Interviewer: What surface does this antibody Fv cover?

Designer: A mostly helical face of a t-SNARE coiled-coil homology domain-containing protein from Burkholderiaceae, where aromatic and aliphatic side chains lie beside arginines. All structures and binding effects here are computed, not measured.

Interviewer: The target is: MGTAIADQDEQIDKIAHDTGAPADLVRVQYQETMRALSADASVHDYLSLFVTRRVLAAFRPRRAPQR

The starting antibody is: VH: EVQLVESGGGLVQPGGSLRLSCAASGFTFSSSVMNWVRQAPGKGLEWVGEIEGSKYGYTTHYAESVKGRFTISRDDSKNSLYLQMNSLKTEDTAVYYCARWLLRKPSRRNRGENKSPWGQGTTVTVSS VL: DIVMTQTPLSLSVTPGQPASISCKSSQSLLLSDGKILLNWVLQKPGQSPQRLIYEASNRDSGVPDRFSGSGSGTDFTLKISRVEAEDVGVYYCMQSYSDPTFGQGTKLEIK

Predicted starting complex, target first:
């Protein structure tokens, strides 16, 4: 675990705000993604960033297809 | 001497395809997030896409303008980054750069990792 | 996408005088671990881009100390305390908090 729990809560709230997604759903996705990446990683410099980017992508609204 | 060298640019007709390569040296390529950035003639820089390193599962991300048409891949055994460009449009005309800018903390295992190289670019011209 | 807005888009400076370039992001670039994912990139005439500043305020190796970056959240500034002839080129801010995006660029010229 490369990030304190209080820091994770702040990041989860920011993601929920930025995407409009429910905070409890964002929390679940964030924690699972953190677990998955931490289990495989010996590199921790940007772990929080890559978890954040994945969760943002998971909750980003779909864009309309180009005609 | 950290270095990135692009190749594979050329003249291609709209609807065509082209594959760019980027040869890397002087840093730990397999752990690095690598990016493609382009610059249309007389215009600013536009991010094209990225591919994460092995420790983050090789996940790719693309700018909306190229999604579905461009594919980024890498071969860590050859220290090489690739950009497959399909269904090319005239607005894809640009100099294409490969680049690295997310740095790892310095350590004995990752000396040279605090350099942020950009290649010299390879030119793609899409014209009928 | 996070929109990056630079001002001014063009700047003409007498050698030895200071210069300042502003960059504003449409969303905060502050990660909860304290990292600010804002970079400054210079493209000199006829050259490839090169990074000057990372994480808002850290100079890359070899970048003169007359360059400084500051800001947090959404408002960022690059300052050059005394402009020299080799500083001419186009300066871009770029965020790496999410899918990277660049500002429009600020062209710095010597007058």
């Amino acid at each position: 675990m490369g990030t304190a729990i209080a820091d994770q809560d702040e990041q989860i709230d920011k993601i929920a705000h930025d995407t409009g997604a429910p905070a409890d759903l964002v929390r679940v996705q964030y924690q699972e993604t953190m677990r998955a990446l931490s289990a495989d990683a010996s590199v921790h410099d940007y772990l929080s960033l890559f978890v954040t980017r994945r969760v943002l992508a998971a909750f980003r609204p779909r864009r309309a297809p180009q005609r | 001497e950290v270095q990135l060298v692009e190749s594979g640019g050329g003249l291609v007709q709209p609807g065509g395809s082209l594959r760019l390569s980027c040869a890397a040296s002087g840093f730990t390529f397999s752990s690095s997030v690598m990016n493609w950035v382009r610059q249309a003639p007389g215009k600013g820089l536009e991010w094209v896409g990225e591919i994460e390193g092995s420790k983050y599962g090789y996940t790719t991300h693309y700018a909306e303008s190229v999604k579905g048409r461009f594919t980024i891949s890498r071969d860590d055994s050859k220290n090489s980054l690739y950009l497959q460009m399909n269904s090319l449009k005239t607005e894809d005309t640009a100099v294409y750069y490969c680049a690295r800018w997310l740095l790892r903390k310095p350590s004995r295992r990752n000396r040279g990792e605090n350099k942020s190289p950009w290649g010299q670019g390879t030119t793609v011209t899409v014209s009928s | 996408d996070i929109v990056m807005t630079q001002t001014p888009l063009s700047l003409s400076v007498t050698p030895g005088q200071p210069a300042s370039i502003s960059c504003k992001s449409s969303q905060s670039l502050l990660l909860s671990d304290g990292k600010i994912l804002l970079n400054w990139v210079l493209q000199k005439p006829g050259q490839s881009p090169q990074r000057l500043i990372y994480e808002a305020s850290n100079r890359d190796s070899g970048v003169p100390d007359r360059f400084s970056g500051s800001g947090s959240g959404t408002d960022f500034t690059l300052k050059i305390s005394r402009v020299e002839a080799e500083d001419v080129g186009v300066y871009y801010c770029m965020q790496s908090y999410s899918d990277p995006t660049f500002g429009q660029g600020t062209k710095l010229e010597i007058k």

How are residues named?

Designer: H: and L: mark the heavy and light chains, and target residues have no prefix. Numbering is sequential along each chain. Each mutant is compared with the template, the best design so far.

Interviewer: How would you classify the effect of L:D99Y on binding?

Designer: A predicted decrease. This CDR-L3 aspartate forms a salt bridge with R60, which tyrosine cannot do. The mutant has no reliable pose, so its contacts are unknown.

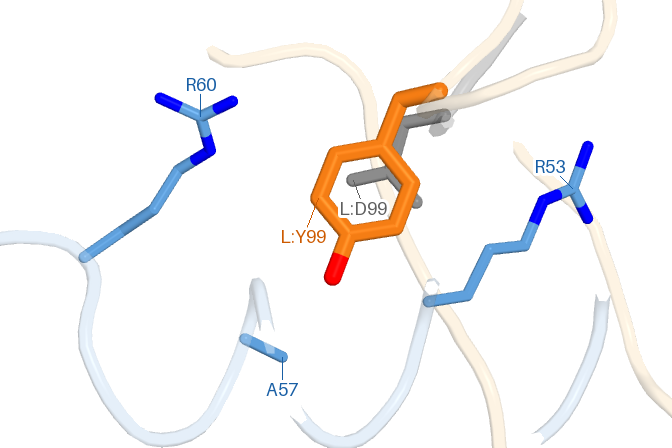
L:D99Y near R53, A57 and R60, with the old side chain gray, the new one orange and target residues blue. Dashes in these pictures mark polar contacts in a single prediction; the text follows the consensus of the predictions, so the two can differ.

Interviewer: What's L:D99R likely to do?

Designer: Likely nothing, so the template stays. Arginine trades the salt bridge for packing against R60 despite their like charges, and L:K35 loses its hydrogen bond to the D45 backbone. The bridge therefore seems dispensable.

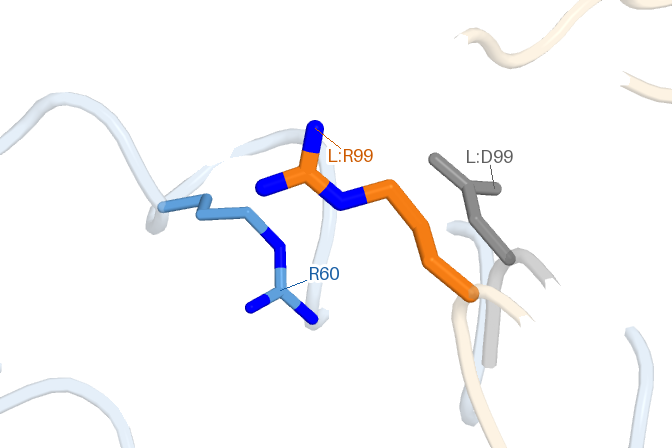
L:D99R beside R60.

Interviewer: After H:E52W, H:Y56F and H:K105E, how well does it bind?

Designer: Probably less well, with no dependable pose. In the template's CDR-H2, H:E52 pairs with R54, H:Y56 hydrogen-bonds to the V43 backbone, and both touch F50. H:K105 in CDR-H3 meets D45. Losing the acid, losing the hydroxyl or putting negative charge near D45 could each contribute.

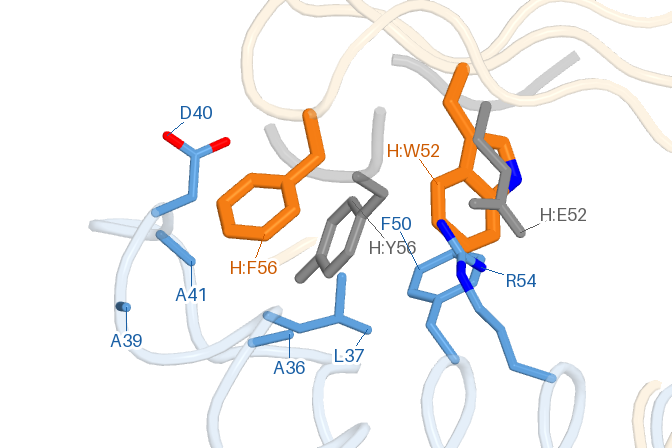
H:Y56F and H:E52W overlaid on the template's pose near L37, F50 and R54.

Interviewer: How do H:Y56Q, L:S28W and L:S96E rate together?

Designer: As a large predicted decrease. Glutamine removes the ring lying against F50. L:S28 in CDR-L1 and L:S96 in CDR-L3 bond through their backbones to K14 and R53, respectively. Without a trustworthy pose or separate mutants, none can take the blame.

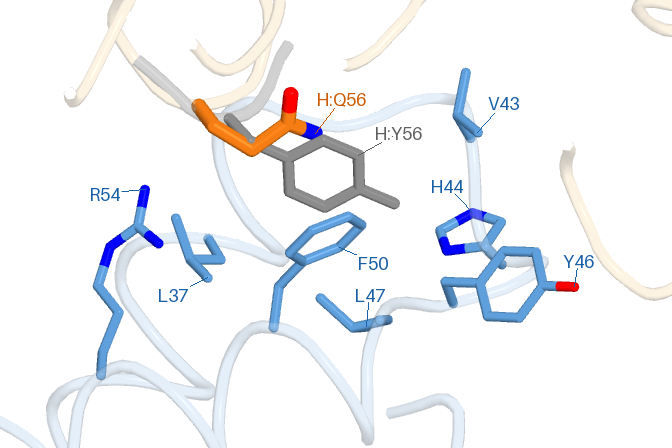
H:Y56Q overlaid on the template's pose near V43, F50 and R54.

Interviewer: What are H:R104P, L:S32A and L:S98D likely to do to binding?

Designer: Likely enhance it, and this becomes the template. L:D98 exchanges a backbone bond to R53 for packing against L56 and a salt bridge with R60. L:A32 gives up serine's side-chain hydrogen bonds but rests against D7 and Q11. H:P104, like the arginine, only grazes D45. An acid plausibly suits this basic patch, though its contribution isn't isolated.

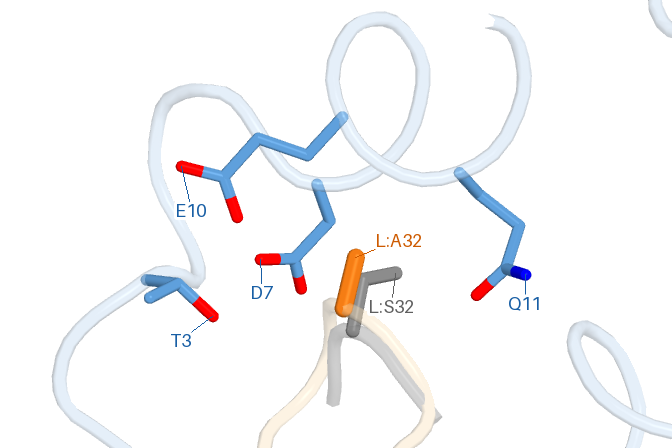
L:S32A near D7, E10 and Q11.

Interviewer: After L:D33P, how well does it bind?

Designer: Probably less well. This CDR-L1 position goes from brushing S48 to brushing D7, while neighboring L:A32 loses its packing and its backbone bond to Q11. Proline's rigid backbone may distort the loop.

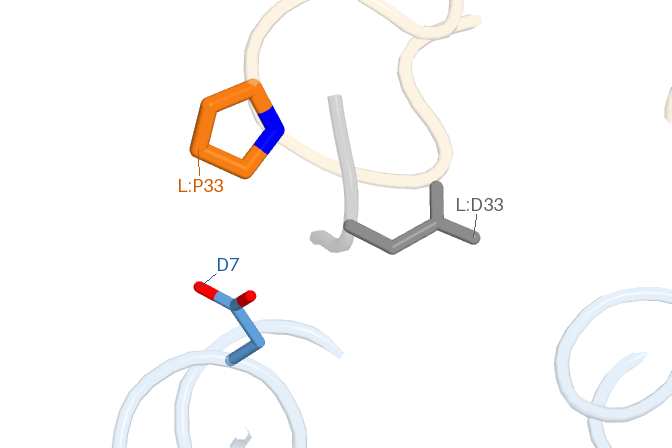
L:D33P near D7, with the template laid onto the mutant's pose.

Interviewer: Does L:D33Q increase binding, decrease it or leave it unchanged?

Designer: It's predicted to decrease it. Glutamine packs against S48, which aspartate hardly reaches, so the contacts don't explain the loss.

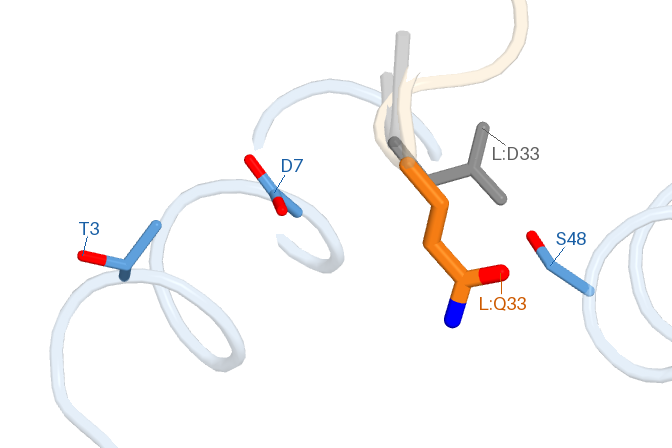
L:D33Q near T3, D7 and S48.

Interviewer: What's H:L102G likely to do to binding?

Designer: Likely diminish it sharply. This CDR-H3 leucine nestles among Y46, L49 and F50, whereas glycine makes no lasting contact. The antibody shifts, bringing H:P104 onto Y46 but breaking backbone bonds from H:L103 to Y46, H:K105 to D45 and L:S96 to R53. The leucine appears to be a hydrophobic anchor.

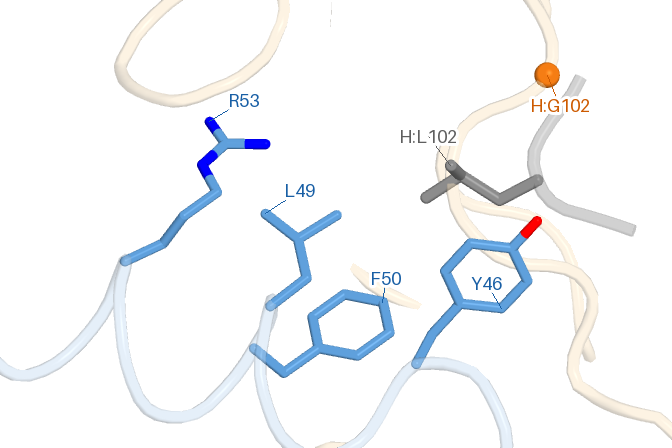
H:L102G among Y46, L49, F50 and R53.

Interviewer: How well does it bind with L:D33W?

Designer: Probably far less well. Aspartate only skims S48, and the mutant cannot be placed reliably. Since proline and glutamine also fall short, aspartate's small size or charge may support the loop.

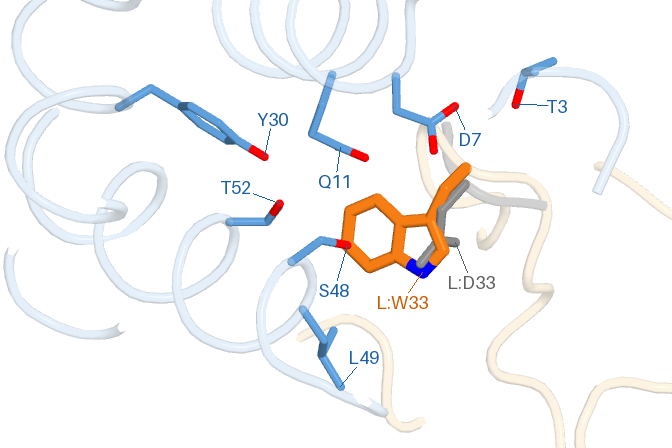
L:D33W overlaid on the template's pose near D7, Q11 and S48.

Interviewer: How would you classify L:D33N, L:L37I and L:D98L together?

Designer: As greatly decreasing predicted binding, with no clear pose. They remove the charge near S48, reshape the CDR-L1 side chain touching L49, and take away the acid paired with R60. Their shares can't be separated.

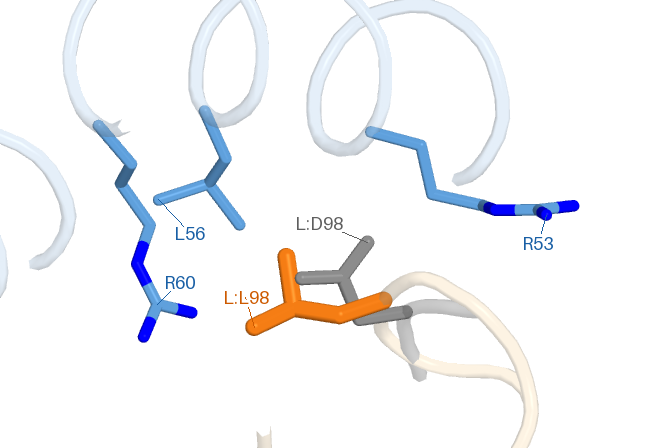
L:D98L near R53, L56 and R60.

Interviewer: What should L:S28G with L:D99R do to binding?

Designer: Likely enhance it, and both join the template. Glycine keeps the backbone bond to K14, which needs no side chain. L:D99 has no stable contact by now, while arginine lies against R60 despite the like charge. L:A32 loses its packing with Q11, and L:Y97 a backbone bond to R53. L:D99R alone looks neutral in the starting design, so the gain could reflect glycine, the new background or both.

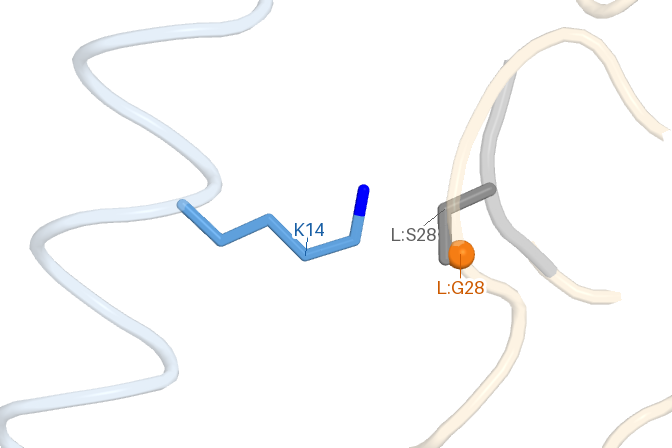
L:S28G beside K14.

Interviewer: After H:T59F, L:L30H and L:Y97I, how well does it bind?

Designer: Probably less well. L:Y97 in CDR-L3 hydrogen-bonds to Q11 and lies across K14, T52 and L56, whereas isoleucine makes only glancing contacts. H:F59 in CDR-H2 touches R54 without threonine's hydrogen bond. L:H30, like the leucine, scarcely meets Q11. Losing tyrosine's reach is one plausible cause.

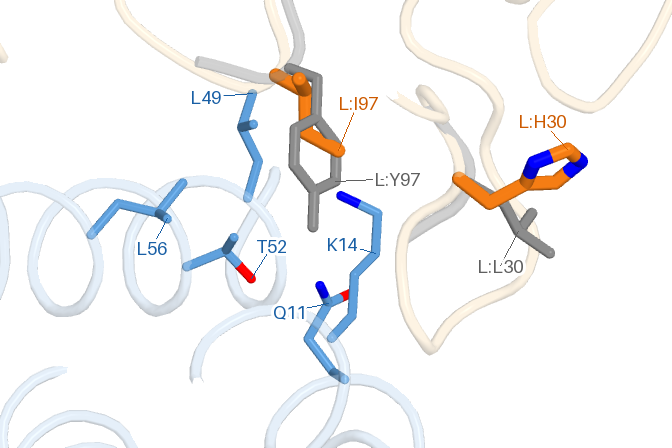
L:Y97I and L:L30H near Q11, K14, T52 and L56.

Interviewer: Is binding increased, decreased or unchanged by L:L37M?

Designer: Increased, in the prediction, making this the template. Both side chains touch L49, and L:A32 regains its packing with Q11. Flexible, unbranched methionine may fit this hydrophobic spot more comfortably.

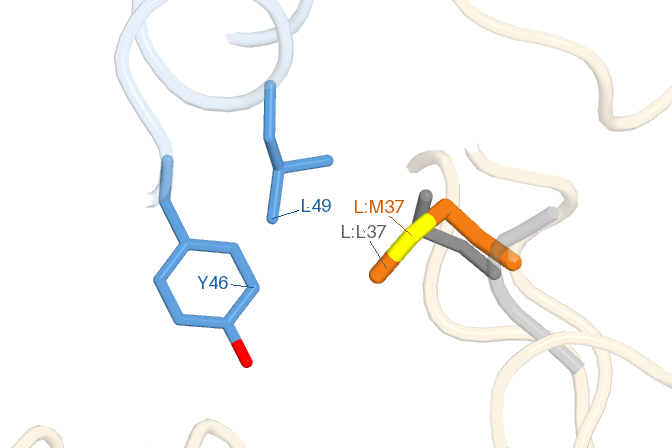
L:L37M near Y46 and L49.

Interviewer: What's L:D98L alone likely to do to binding?

Designer: Likely diminish it. Leucine keeps the L56 contact and gains a backbone bond to R53, but forfeits the R60 salt bridge. L:M37 reaches Y46, while H:T59 loses its bond to R54, H:L102 its packing with F50, and L:A32 its packing with Q11. Hydrophobic contact seems a poor substitute for aspartate here.

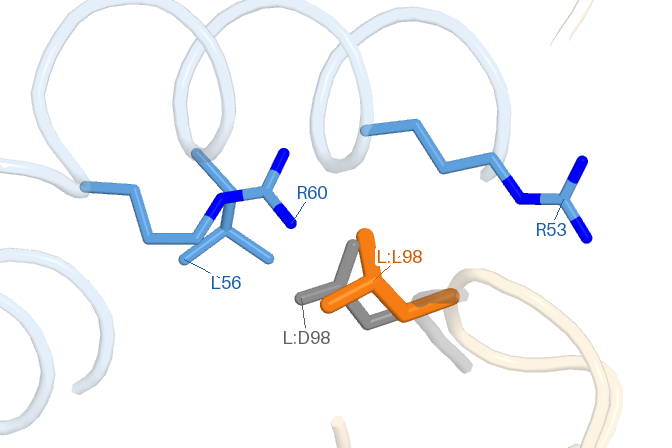
L:D98L beside R53, L56 and R60.

Interviewer: After H:V33S and H:Y56K, how well does it bind?

Designer: Probably much less well, and the pose is uncertain. H:V33 in CDR-H1 touches F50, and H:Y56 covers the target's L37, V43 and F50. Polar replacements presumably suit this greasy patch badly, and lysine may repel R54.

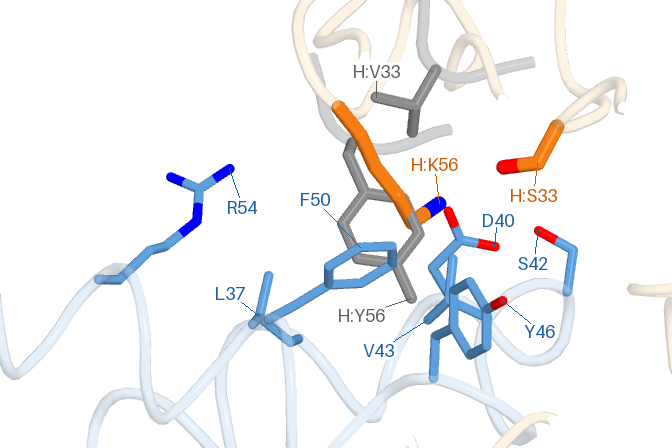
H:Y56K and H:V33S near L37, V43, F50 and R54.

Interviewer: How would you classify L:K35R, L:S96Y and L:D98E?

Designer: As a predicted decrease. L:R35 in CDR-L1 stays against Y46 and adds a bond to the D45 backbone, while L:Y96 keeps the backbone bond to R53. L:E98 still pairs with R60 but leaves L56. The H:T59 bond to R54 disappears, as does packing of H:L102 with F50 and L:R99 with R60. Preserving charges apparently isn't enough, though no single mutation is implicated.

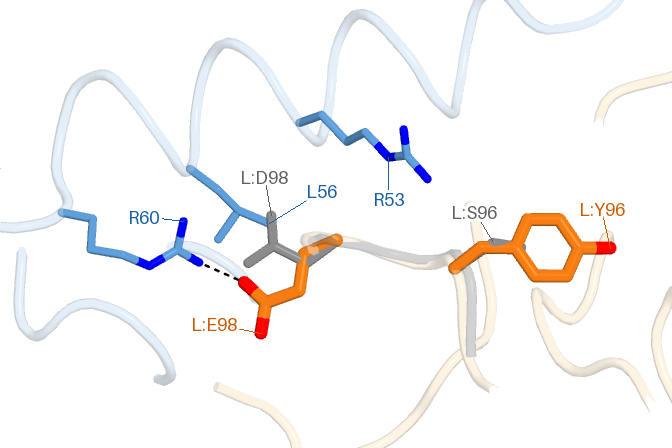
L:D98E and L:S96Y near R53, L56 and R60.

Interviewer: What's H:E52R likely to do to binding?

Designer: Likely diminish it greatly. Glutamate rests against F50 and forms a salt bridge with R54. Arginine would bring positive charges together, so repulsion is a reasonable inference, though there is no reliable pose to confirm it.

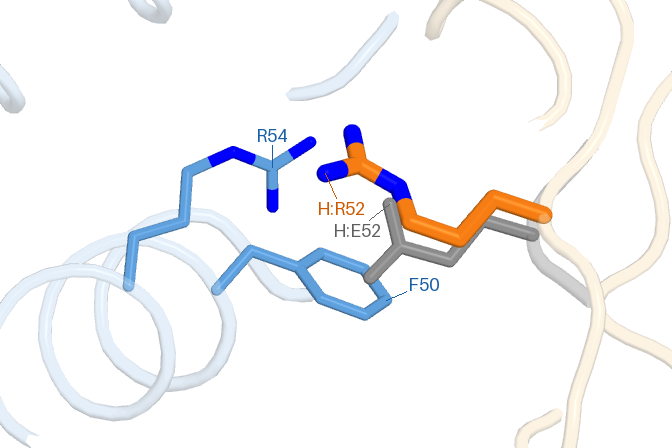
H:E52R overlaid on the template's pose near F50 and R54.

Interviewer: Which design comes out best overall?

Designer: The one carrying H:R104P, L:S28G, L:S32A, L:L37M, L:S98D and L:D99R. It is predicted to bind far better than the starting antibody, with moderate confidence in its interface.

Its sequence is: VH: EVQLVESGGGLVQPGGSLRLSCAASGFTFSSSVMNWVRQAPGKGLEWVGEIEGSKYGYTTHYAESVKGRFTISRDDSKNSLYLQMNSLKTEDTAVYYCARWLLPKPSRRNRGENKSPWGQGTTVTVSS VL: DIVMTQTPLSLSVTPGQPASISCKSSQGLLLADGKIMLNWVLQKPGQSPQRLIYEASNRDSGVPDRFSGSGSGTDFTLKISRVEAEDVGVYYCMQSYDRPTFGQGTKLEIK

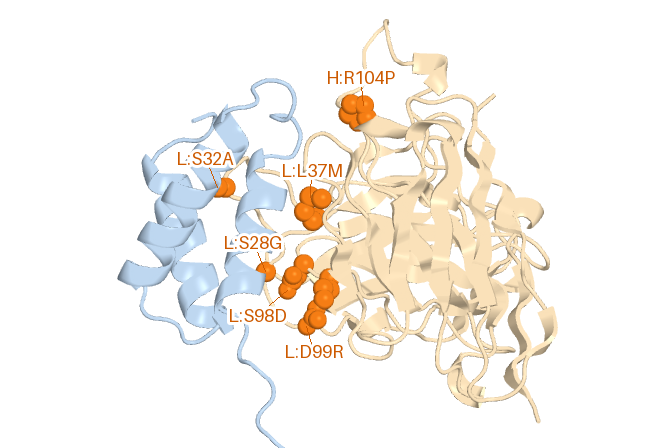
The final complex, with the target pale blue, the antibody pale orange and mutated side chains as orange spheres.

Interviewer: So what does this target want from a binder?

Designer: The predictions favor hydrophobic cover over Y46, L49 and F50, from leucine at H:102, methionine at L:37 and probably H:V33 and H:Y56. Around that, they favor acids facing the arginines: H:E52 for R54 and H:E50, which is never varied, for R53, with L:D98 meeting both R60 and L56. L:Y97 appears useful for spanning from Q11 to L56, and small residues suffice at L:28 and L:32, where the backbone makes the hydrogen bonds.

They argue against stripping away the H:L102 side chain, reversing the charge of H:E52, making the partners of F50 polar, or replacing L:D98. They also favor keeping L:D33, modest as its contact looks.